Target: DUF4032 domain-containing protein from Spirochaetia, MQNNDLHKKESIEFLIKNTDMFLDADYEKLASQIEGHRYFLGKNLQMPITWDEAVYSWMSNLYEPISQVMETWTTQMSFPGKRKADLFFEVCDHLYYLSVAKQSEVNAYDAVLDYNAQYGKTLGRILAKLMSFNHAA
Starting nanobody: QVQLQESGGGLVQAGGSLRLSCAASGSTPRIFSMGWYRQAPGKLRELVAAITPFGGTKYADSVKGRFTISRDNAKNTVYLQMNSLKAEDTAVYYCNADYVGSYLARSYWGQGTQVTVSS

The two are predicted to dock like this:
Amino acid sequence: MQNNDLHKKESIEFLIKNTDMFLDADYEKLASQIEGHRYFLGKNLQMPITWDEAVYSWMSNLYEPISQVMETWTTQMSFPGKRKADLFFEVCDHLYYLSVAKQSEVNAYDAVLDYNAQYGKTLGRILAKLMSFNHAA
Amino acid sequence: QVQLQESGGGLVQAGGSLRLSCAASGSTPRIFSMGWYRQAPGKLRELVAAITPFGGTKYADSVKGRFTISRDNAKNTVYLQMNSLKAEDTAVYYCNADYVGSYLARSYWGQGTQVTVSS
């Protein structure tokens, strides 16, 4: 393992240990997402981008804003029982999809709202339909 | 919005030195790379040097070894030390800053500062 690969491994393990988001099982997906962000930076800026610079940008533009919105009560009610990491990666993918579709930057709050509207569960509406059937007799 | 203010341009003799400065104001903390481009009369604007937040650099071949880019991240300020200046370095020098979001990059430019190298 080259020194750069060891440094990447240590930084990913630090993220797993020091966030309330990722587990050891998420290692490969987390590494792939940060490396994808590094590729995006290098291509758009036409500069060599270090791993640490990619982590810095990924934390600022993806992890921090998305994790903040995921802490909201409405998001938690929309996805009961879903693993935090799974939801995070799904929102990242959705944010990418929206950004491409709109050809503009989409903030994390709007992306999560859109994801909730398309894929979130509303237990209250389900319960209301069941209660309506019970009273129709 | 980001506003870029250049300083340090002027007239200098061939073989001399200048130091350009560019401060970003009104910026978000998400300015990623900063750099310098130049444009001589009748030519296209070209990259001179660029620098990333942790010190990664890129230089035009024509200035390697003579010019040094550096930055102060706390002040959102980039510097270009220009040594061993030649007549061919005469141009308007533009400061550039790149904002990077999740999946979008956006460039900001200064007004430019004239550098003139006399024989």
């Amino acid at each position: 393992m080259q020194n750069n690969d060891l440094h990447k491994k240590e930084s990913i393990e630090f993220l797993i240990k020091n966030t309330d988001m990722f587990l050891d099982a998420d290692y490969e997906k987390l590494a792939s997402q940060i490396e994808g962000h590094r590729y995006f930076l290098g291509k758009n800026l036409q500069m060599p981008i270090t791993w640490d610079e990619a982590v810095y940008s990924w934390m600022s533009n993806l992890y921090e804003p998305i994790s903040q919105v995921m802490e909201t009560w409405t998001t938690q009610m929309s996805f009961p029982g879903k693993r935090k990491a799974d939801l995070f990666f799904e929102v990242c993918d959705h944010l990418y999809y929206l950004s491409v579709a709109k050809q503009s930057e989409v903030n994390a709050y709007d992306a999560v709202l859109d994801y909730n509207a398309q894929y979130g569960k509303t237990l209250g509406r389900i319960l209301a339909k069941l209660m309506s059937f019970n009273h129709a007799a | 919005q980001v506003q870029l203010q250049e300083s340090g341009g002027g007239l200098v003799q061939a073989g001399g030195s200048l130091r350009l400065s560019c401060a970003a104001s009104g910026s978000t903390p998400r300015i990623f790379s900063m750099g310098w481009y130049r444009q001589a009369p009748g030519k296209l604007r070209e990259l001179v040097a660029a620098i990333t937040p942790f010190g990664g650099t890129k230089y035009a071949d024509s200035v390697k070894g003579r010019f040094t880019i550096s930055r102060d991240n706390a002040k959102n300020t980039v510097y270009l030390q220009m040594n061993s200046l030649k007549a061919e370095d005469t141009a308007v020098y533009y400061c550039n800053a790149d904002y990077v979001g999740s999946y979008l990059a956006r460039s900001y430019w200064g007004q430019g500062t004239q550098v003139t190298v006399s024989s």

All structures and effects described here were computed; none was tested by experiment.

### Variant 1: valine in place of Ala105

Ala105 sat in CDR3, where its small side chain touched only the target's Asn44. The replacement kept the position nonpolar but made it bulkier. The modelled interaction got stronger, and Val105 was carried into the baseline. Valine reached the target's Phe40 and Leu45 as well as Asn44, while neighbouring Val100 lost its contact with Phe40. The likely reason is that a larger nonpolar side chain covered more of this largely nonpolar patch.

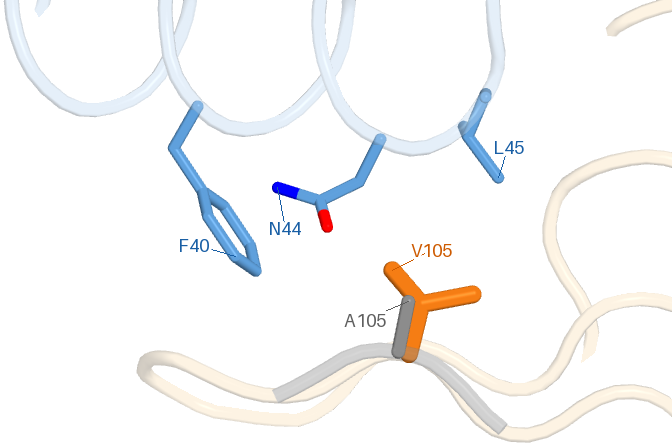
Valine (orange) in place of Ala105 (gray), with the target's Phe40, Asn44 and Leu45 in blue. Only one of the repeated predictions is pictured each time, with dashes for its possible hydrogen bonds; a bond that most other predictions lack is treated as absent in the text.

### Variant 2: aspartate in place of Thr52, histidine in place of Tyr103

Thr52, in CDR2, touched the target's Met47 and Glu53 and hydrogen-bonded to Glu53. Tyr103, in CDR3, lay against Leu62, Leu95, Tyr96 and Ser99, and its side chain hydrogen-bonded to the backbone of Cys92. Together the two replacements were predicted to destabilize the complex severely, so the baseline kept Thr52 and Tyr103. The binding arrangement could not be modelled reliably, which leaves no new contacts to compare. Aspartate would have put a negative charge beside the negative Glu53, and histidine is smaller and more polar than tyrosine. Either could have done the damage; the pair does not show which.

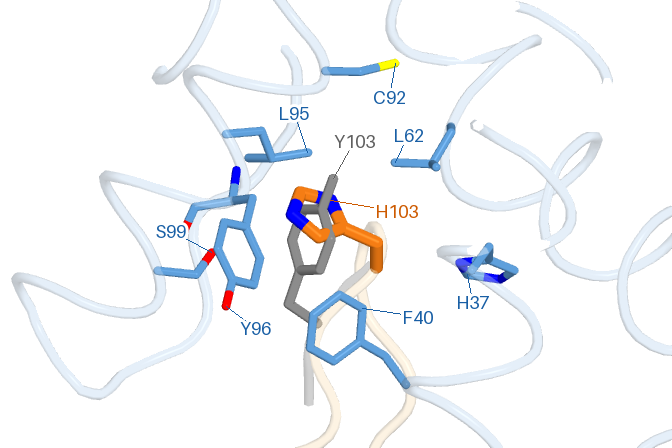
Histidine in place of Tyr103, with the target's His37, Phe40, Leu62, Cys92, Leu95, Tyr96 and Ser99.

### Variant 3: threonine in place of Gly56, phenylalanine in place of Leu104

Gly56, in CDR2, made only marginal contact with the target's Met47 and Glu53. Leu104, in CDR3, rested on Glu105. With both replaced, the design scored above the baseline and took its place. Thr56 now touched Pro48 and hydrogen-bonded to Glu53, while Phe104 covered Ser104 and Glu105 of the target. A few contacts elsewhere were lost, including that of Phe32 with Leu41. The gain probably came from side chains that offered more than those they replaced, though the share of each is unknown.

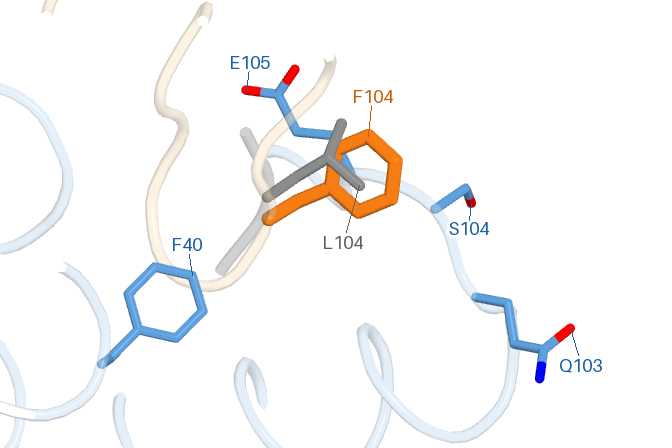
Phenylalanine in place of Leu104, with the target's Phe40, Gln103, Ser104 and Glu105.

### Variant 4: tryptophan in place of Ala50

Ala50, in CDR2, made a small contact with the target's Met47. The replacement put the largest of the natural side chains there. It was computed to be highly unfavorable, and Ala50 stayed in the baseline. Trp50 still touched Met47, but Thr56 lost Pro48 and Lys58 lost its hydrogen bond to the backbone of Gln46. Tryptophan was probably too bulky for this spot and disturbed its CDR2 neighbours.

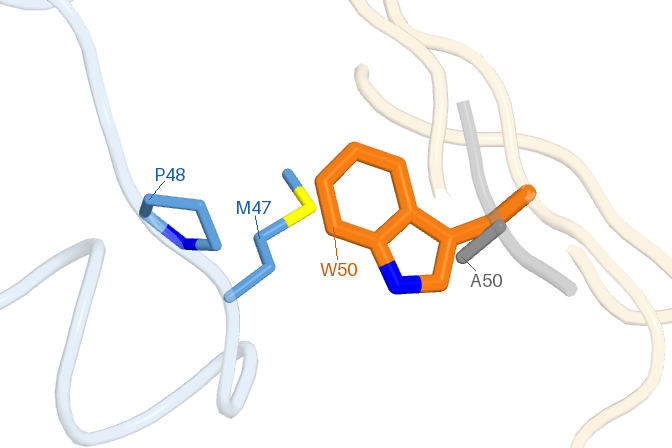
Tryptophan in place of Ala50, with the target's Met47 and Pro48.

### Variant 5: alanine in place of Val100, isoleucine in place of Val105

Both positions are in CDR3. Val100 touched the target's Leu41 and Leu45, and its backbone hydrogen-bonded to Asn61; Val105 covered Phe40, Asn44 and Leu45. The predicted binding was practically unchanged, and the baseline stood. Ala100 kept the backbone hydrogen bond but lost both leucines, while Ile105 touched the same three residues as valine had. Arg30 and Tyr99 lost their polar contacts with Glu105, as new contacts formed elsewhere. The losses and gains may have roughly cancelled out.

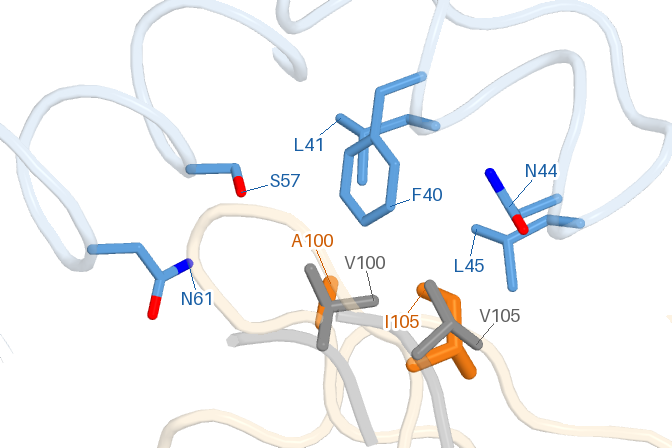
Isoleucine in place of Val105 and alanine in place of Val100, with the target's Phe40, Leu41, Asn44, Leu45, Ser57 and Asn61.

### Variant 6: valine in place of Ser33, glycine in place of Phe54

Ser33, in CDR1, touched the target's Leu45. Phe54, in CDR2, lay across Asp52, Glu53 and Tyr56. Replacing both left the design level with the baseline, which was retained. Val33 added Met47 to its contact with Leu45. Gly54 gave up the aromatic contacts, but its backbone hydrogen-bonded to Glu53. That bond, along with valine's extra nonpolar contact, may have offset the missing ring.

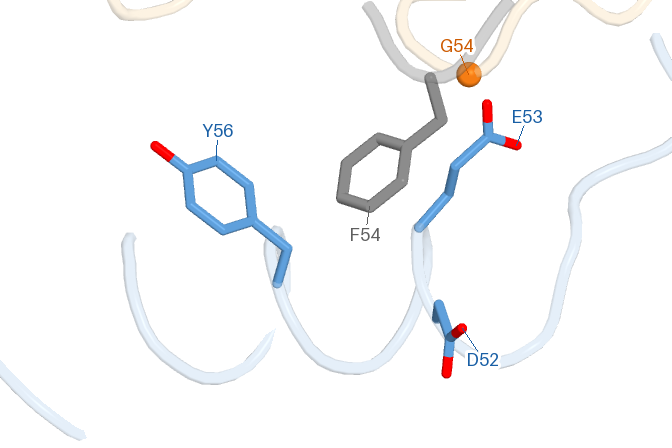
Glycine in place of Phe54, with the target's Asp52, Glu53 and Tyr56.

### Variant 7: tyrosine in place of Val100

In the baseline, Val100 touched the target's Leu41 and Leu45 and hydrogen-bonded through its backbone to Asn61. The replacement was predicted to diminish binding, so valine remained. Tyr100 actually touched more residues, namely His37, Phe40, Leu41 and Asn44, and kept the backbone bond. It lost Leu45, however, and Arg30 and Tyr99 no longer engaged Glu105. The larger ring probably gained its contacts at the expense of its neighbours.

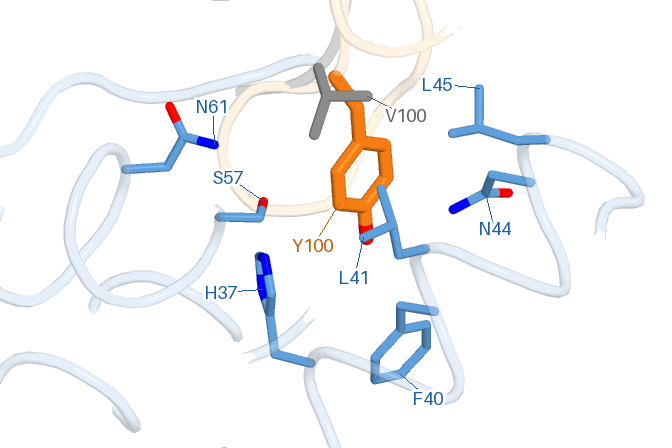
Tyrosine in place of Val100, with the target's His37, Phe40, Leu41, Asn44, Leu45, Ser57 and Asn61.

### Variant 8: isoleucine in place of Pro53, lysine in place of Asp98

Pro53, in CDR2, had no steady contact with the target. Asp98, in CDR3, touched Leu45. This pair was predicted to boost binding and became part of the baseline. Ile53 now rested on Tyr56, a plausible nonpolar gain. Lys98 touched Leu45 just as aspartate had, so the contacts do not show whether reversing the charge mattered.

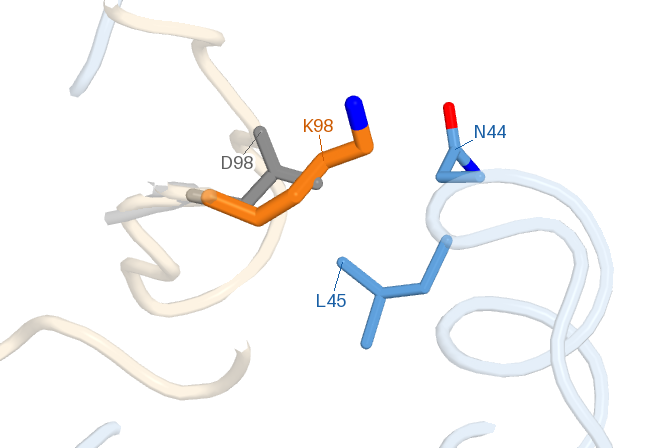
Lysine in place of Asp98, with the target's Asn44 and Leu45.

### Variant 9: alanine in place of Thr52

Thr52 touched the target's Met47 and Glu53 and hydrogen-bonded to Glu53. Alanine removed the hydroxyl group without adding charge. The modelled interaction was neither strengthened nor weakened to any real extent, and the baseline kept threonine. Ala52 held on to Met47 but lost Glu53, while the backbone of Phe54 formed a hydrogen bond to that same glutamate. This new bond may have made up for the old one.

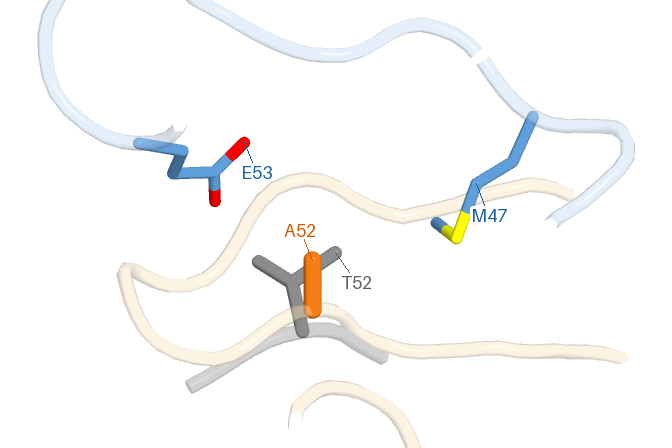
Alanine in place of Thr52, with the target's Met47 and Glu53.

### Variant 10: glycine in place of Phe54, histidine in place of Lys98

Phe54 again covered the target's Asp52, Glu53 and Tyr56, and Lys98 touched Leu45. The two replacements scored about even with the baseline, which was not changed. Gly54 once more exchanged the ring's contacts for a backbone hydrogen bond to Glu53, and His98 still touched Leu45. Phe32 also regained Leu41, so modest gains may have balanced the loss of the ring.

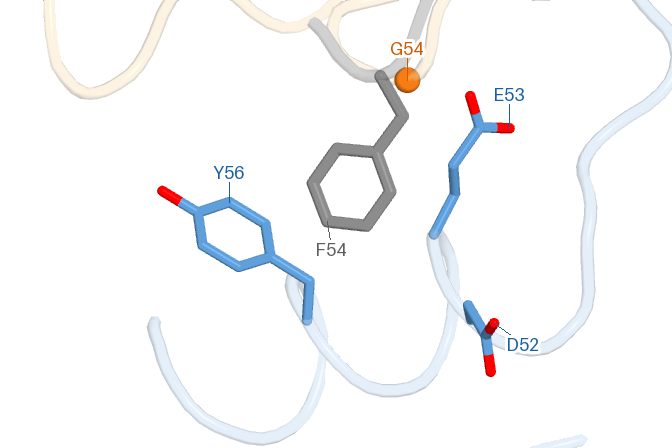
Glycine in place of Phe54, with the target's Asp52, Glu53 and Tyr56.

### Variant 11: isoleucine in place of Phe104

Phe104 covered the target's Ser104 and Glu105. Isoleucine is also nonpolar, but smaller and not aromatic. The computed effect was close to neutral, and phenylalanine stayed. Ile104 touched the same two residues, which suggests that a sizeable nonpolar side chain is enough here, aromatic or not.

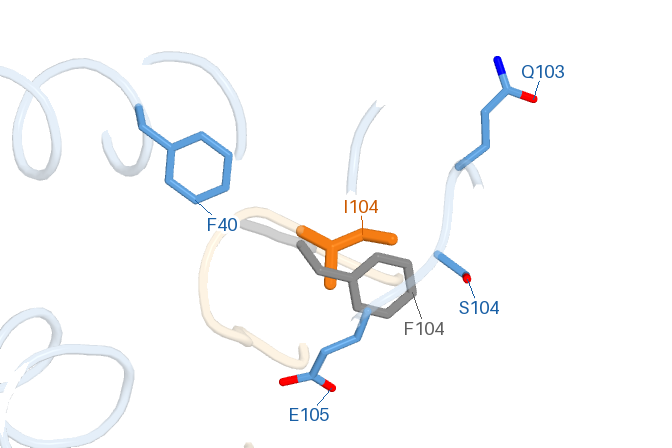
Isoleucine in place of Phe104, with the target's Phe40, Gln103, Ser104 and Glu105.

### Variant 12: glycine in place of Ser102

Ser102, in CDR3, touched the target's Asn61, Leu62 and Leu95. Glycine removed its side chain altogether. Even so, the variant was predicted to stabilize the complex, and Gly102 entered the baseline. Its backbone hydrogen-bonded to Asn61. Nearby, Tyr103 gained His37 and Phe104 gained Gln103, while Phe32 gained Leu41. The smaller, more flexible glycine may have let its neighbours settle more closely.

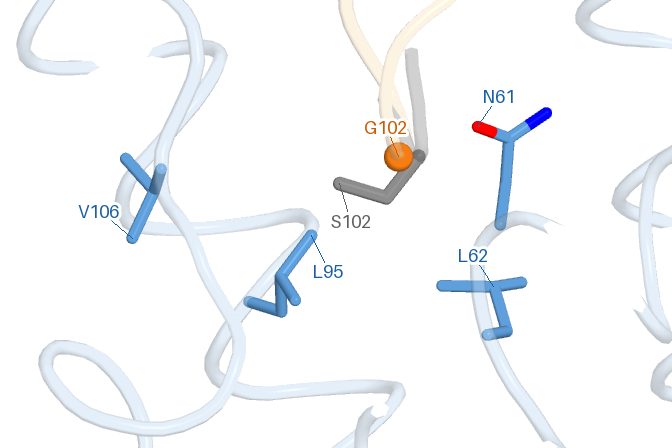
Glycine in place of Ser102, with the target's Asn61, Leu62, Leu95 and Val106.

### Variant 13: aspartate in place of Ser33

Ser33 made only slight contact with the target's Leu45. The replacement introduced a negative charge. Predicted binding stayed about where it was, and so did the baseline. Asp33 touched Leu45 somewhat more firmly, but a charged group gains little from a nonpolar partner, which may be why nothing improved.

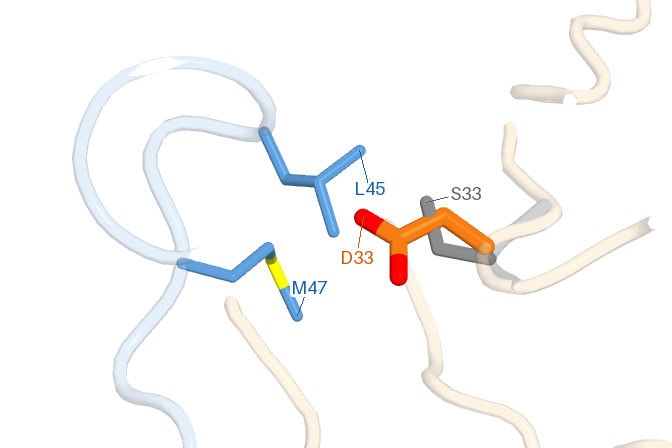
Aspartate in place of Ser33, with the target's Leu45 and Met47.

### Variant 14: phenylalanine in place of Arg30, histidine in place of Gly102

Arg30, in CDR1, formed a salt bridge with the target's Glu105, and Gly102 hydrogen-bonded through its backbone to Asn61. The double replacement scored far below the baseline and was dropped. Phe30 touched Ser60 instead of Glu105. His102 touched Asn61 and Leu95, and its side chain hydrogen-bonded to the backbone of Asn61, but Tyr103 lost His37 and Phe40. Bulk at position 102 may have displaced Tyr103, though the part played by Phe30 cannot be separated.

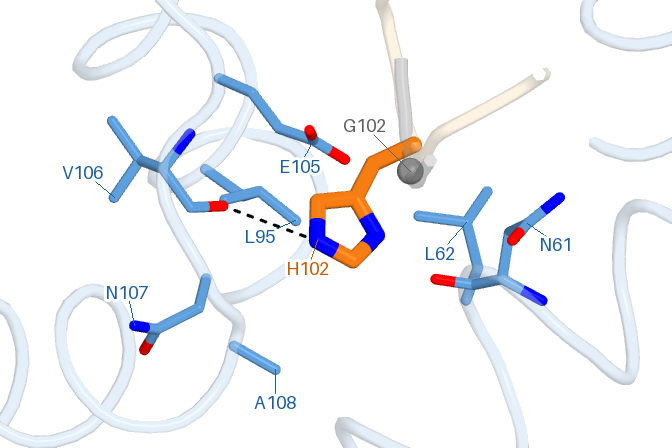
Histidine in place of Gly102, with the target's Asn61, Leu62, Leu95, Glu105, Val106, Asn107 and Ala108.

### Variant 15: asparagine in place of Arg30, glycine in place of Phe54

Arg30 held its salt bridge with the target's Glu105, and Phe54 its contacts with Asp52, Glu53 and Tyr56. Together the replacements made no appreciable difference to the predicted binding, and the baseline was kept. Asn30, which is uncharged, barely met Asn61, and Gly54 offered a backbone hydrogen bond to Glu53. The contacts lost outnumbered those gained, so they do not explain why the result held steady.

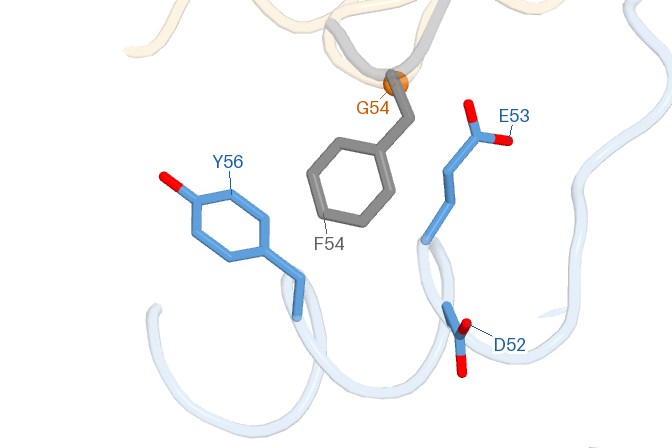
Glycine in place of Phe54, with the target's Asp52, Glu53 and Tyr56.

### The best design

The best design was the baseline set by variant 12, predicted to bind far better than the starting nanobody. It carried Ile53, Thr56, Lys98, Gly102, Phe104 and Val105.

Final design: QVQLQESGGGLVQAGGSLRLSCAASGSTPRIFSMGWYRQAPGKLRELVAAITIFGTTKYADSVKGRFTISRDNAKNTVYLQMNSLKAEDTAVYYCNAKYVGGYFVRSYWGQGTQVTVSS

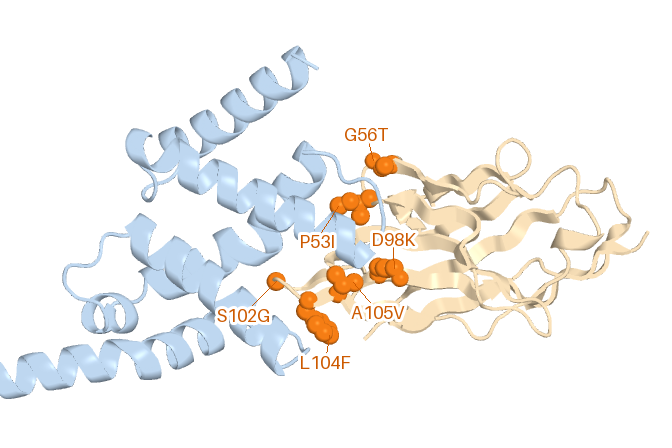
The whole final complex, with the target in pale blue, the binder in pale orange and the side chains that differ from the start as orange spheres.

### What this target wants from a binder

The predictions favor a nonpolar CDR3 surface against the target's helices. Position 105 wants a branched nonpolar side chain: valine helped, and isoleucine was tolerated alongside Ala100. Position 100 suits valine, while tyrosine weakened the modelled interaction. Position 104 accepts phenylalanine or isoleucine. Tyr103 has the broadest contacts in this loop and is best kept, although histidine was tried there only together with Asp52. Glycine is favored at 102; histidine there belonged to a pair that failed.

In CDR2, position 50 should stay small, since tryptophan was strongly unfavorable. Thr56 and Ile53 each arrived in a favorable pair and made plausible new contacts. Position 52 can be threonine or alanine, but aspartate is a risk so close to the target's Glu53. Phe54 looks dispensable, as glycine was tolerated in three different pairs.

Some positions seem forgiving. Serine, valine and aspartate scored alike at 33, with valine tested only in a pair. Lysine and histidine both appear to serve at 98. The salt bridge from Arg30 to Glu105 does not look essential, because Asn30 was tolerated alongside Gly54. Above all, the predictions warn against bulk that displaces neighbouring side chains, even when it brings new contacts of its own.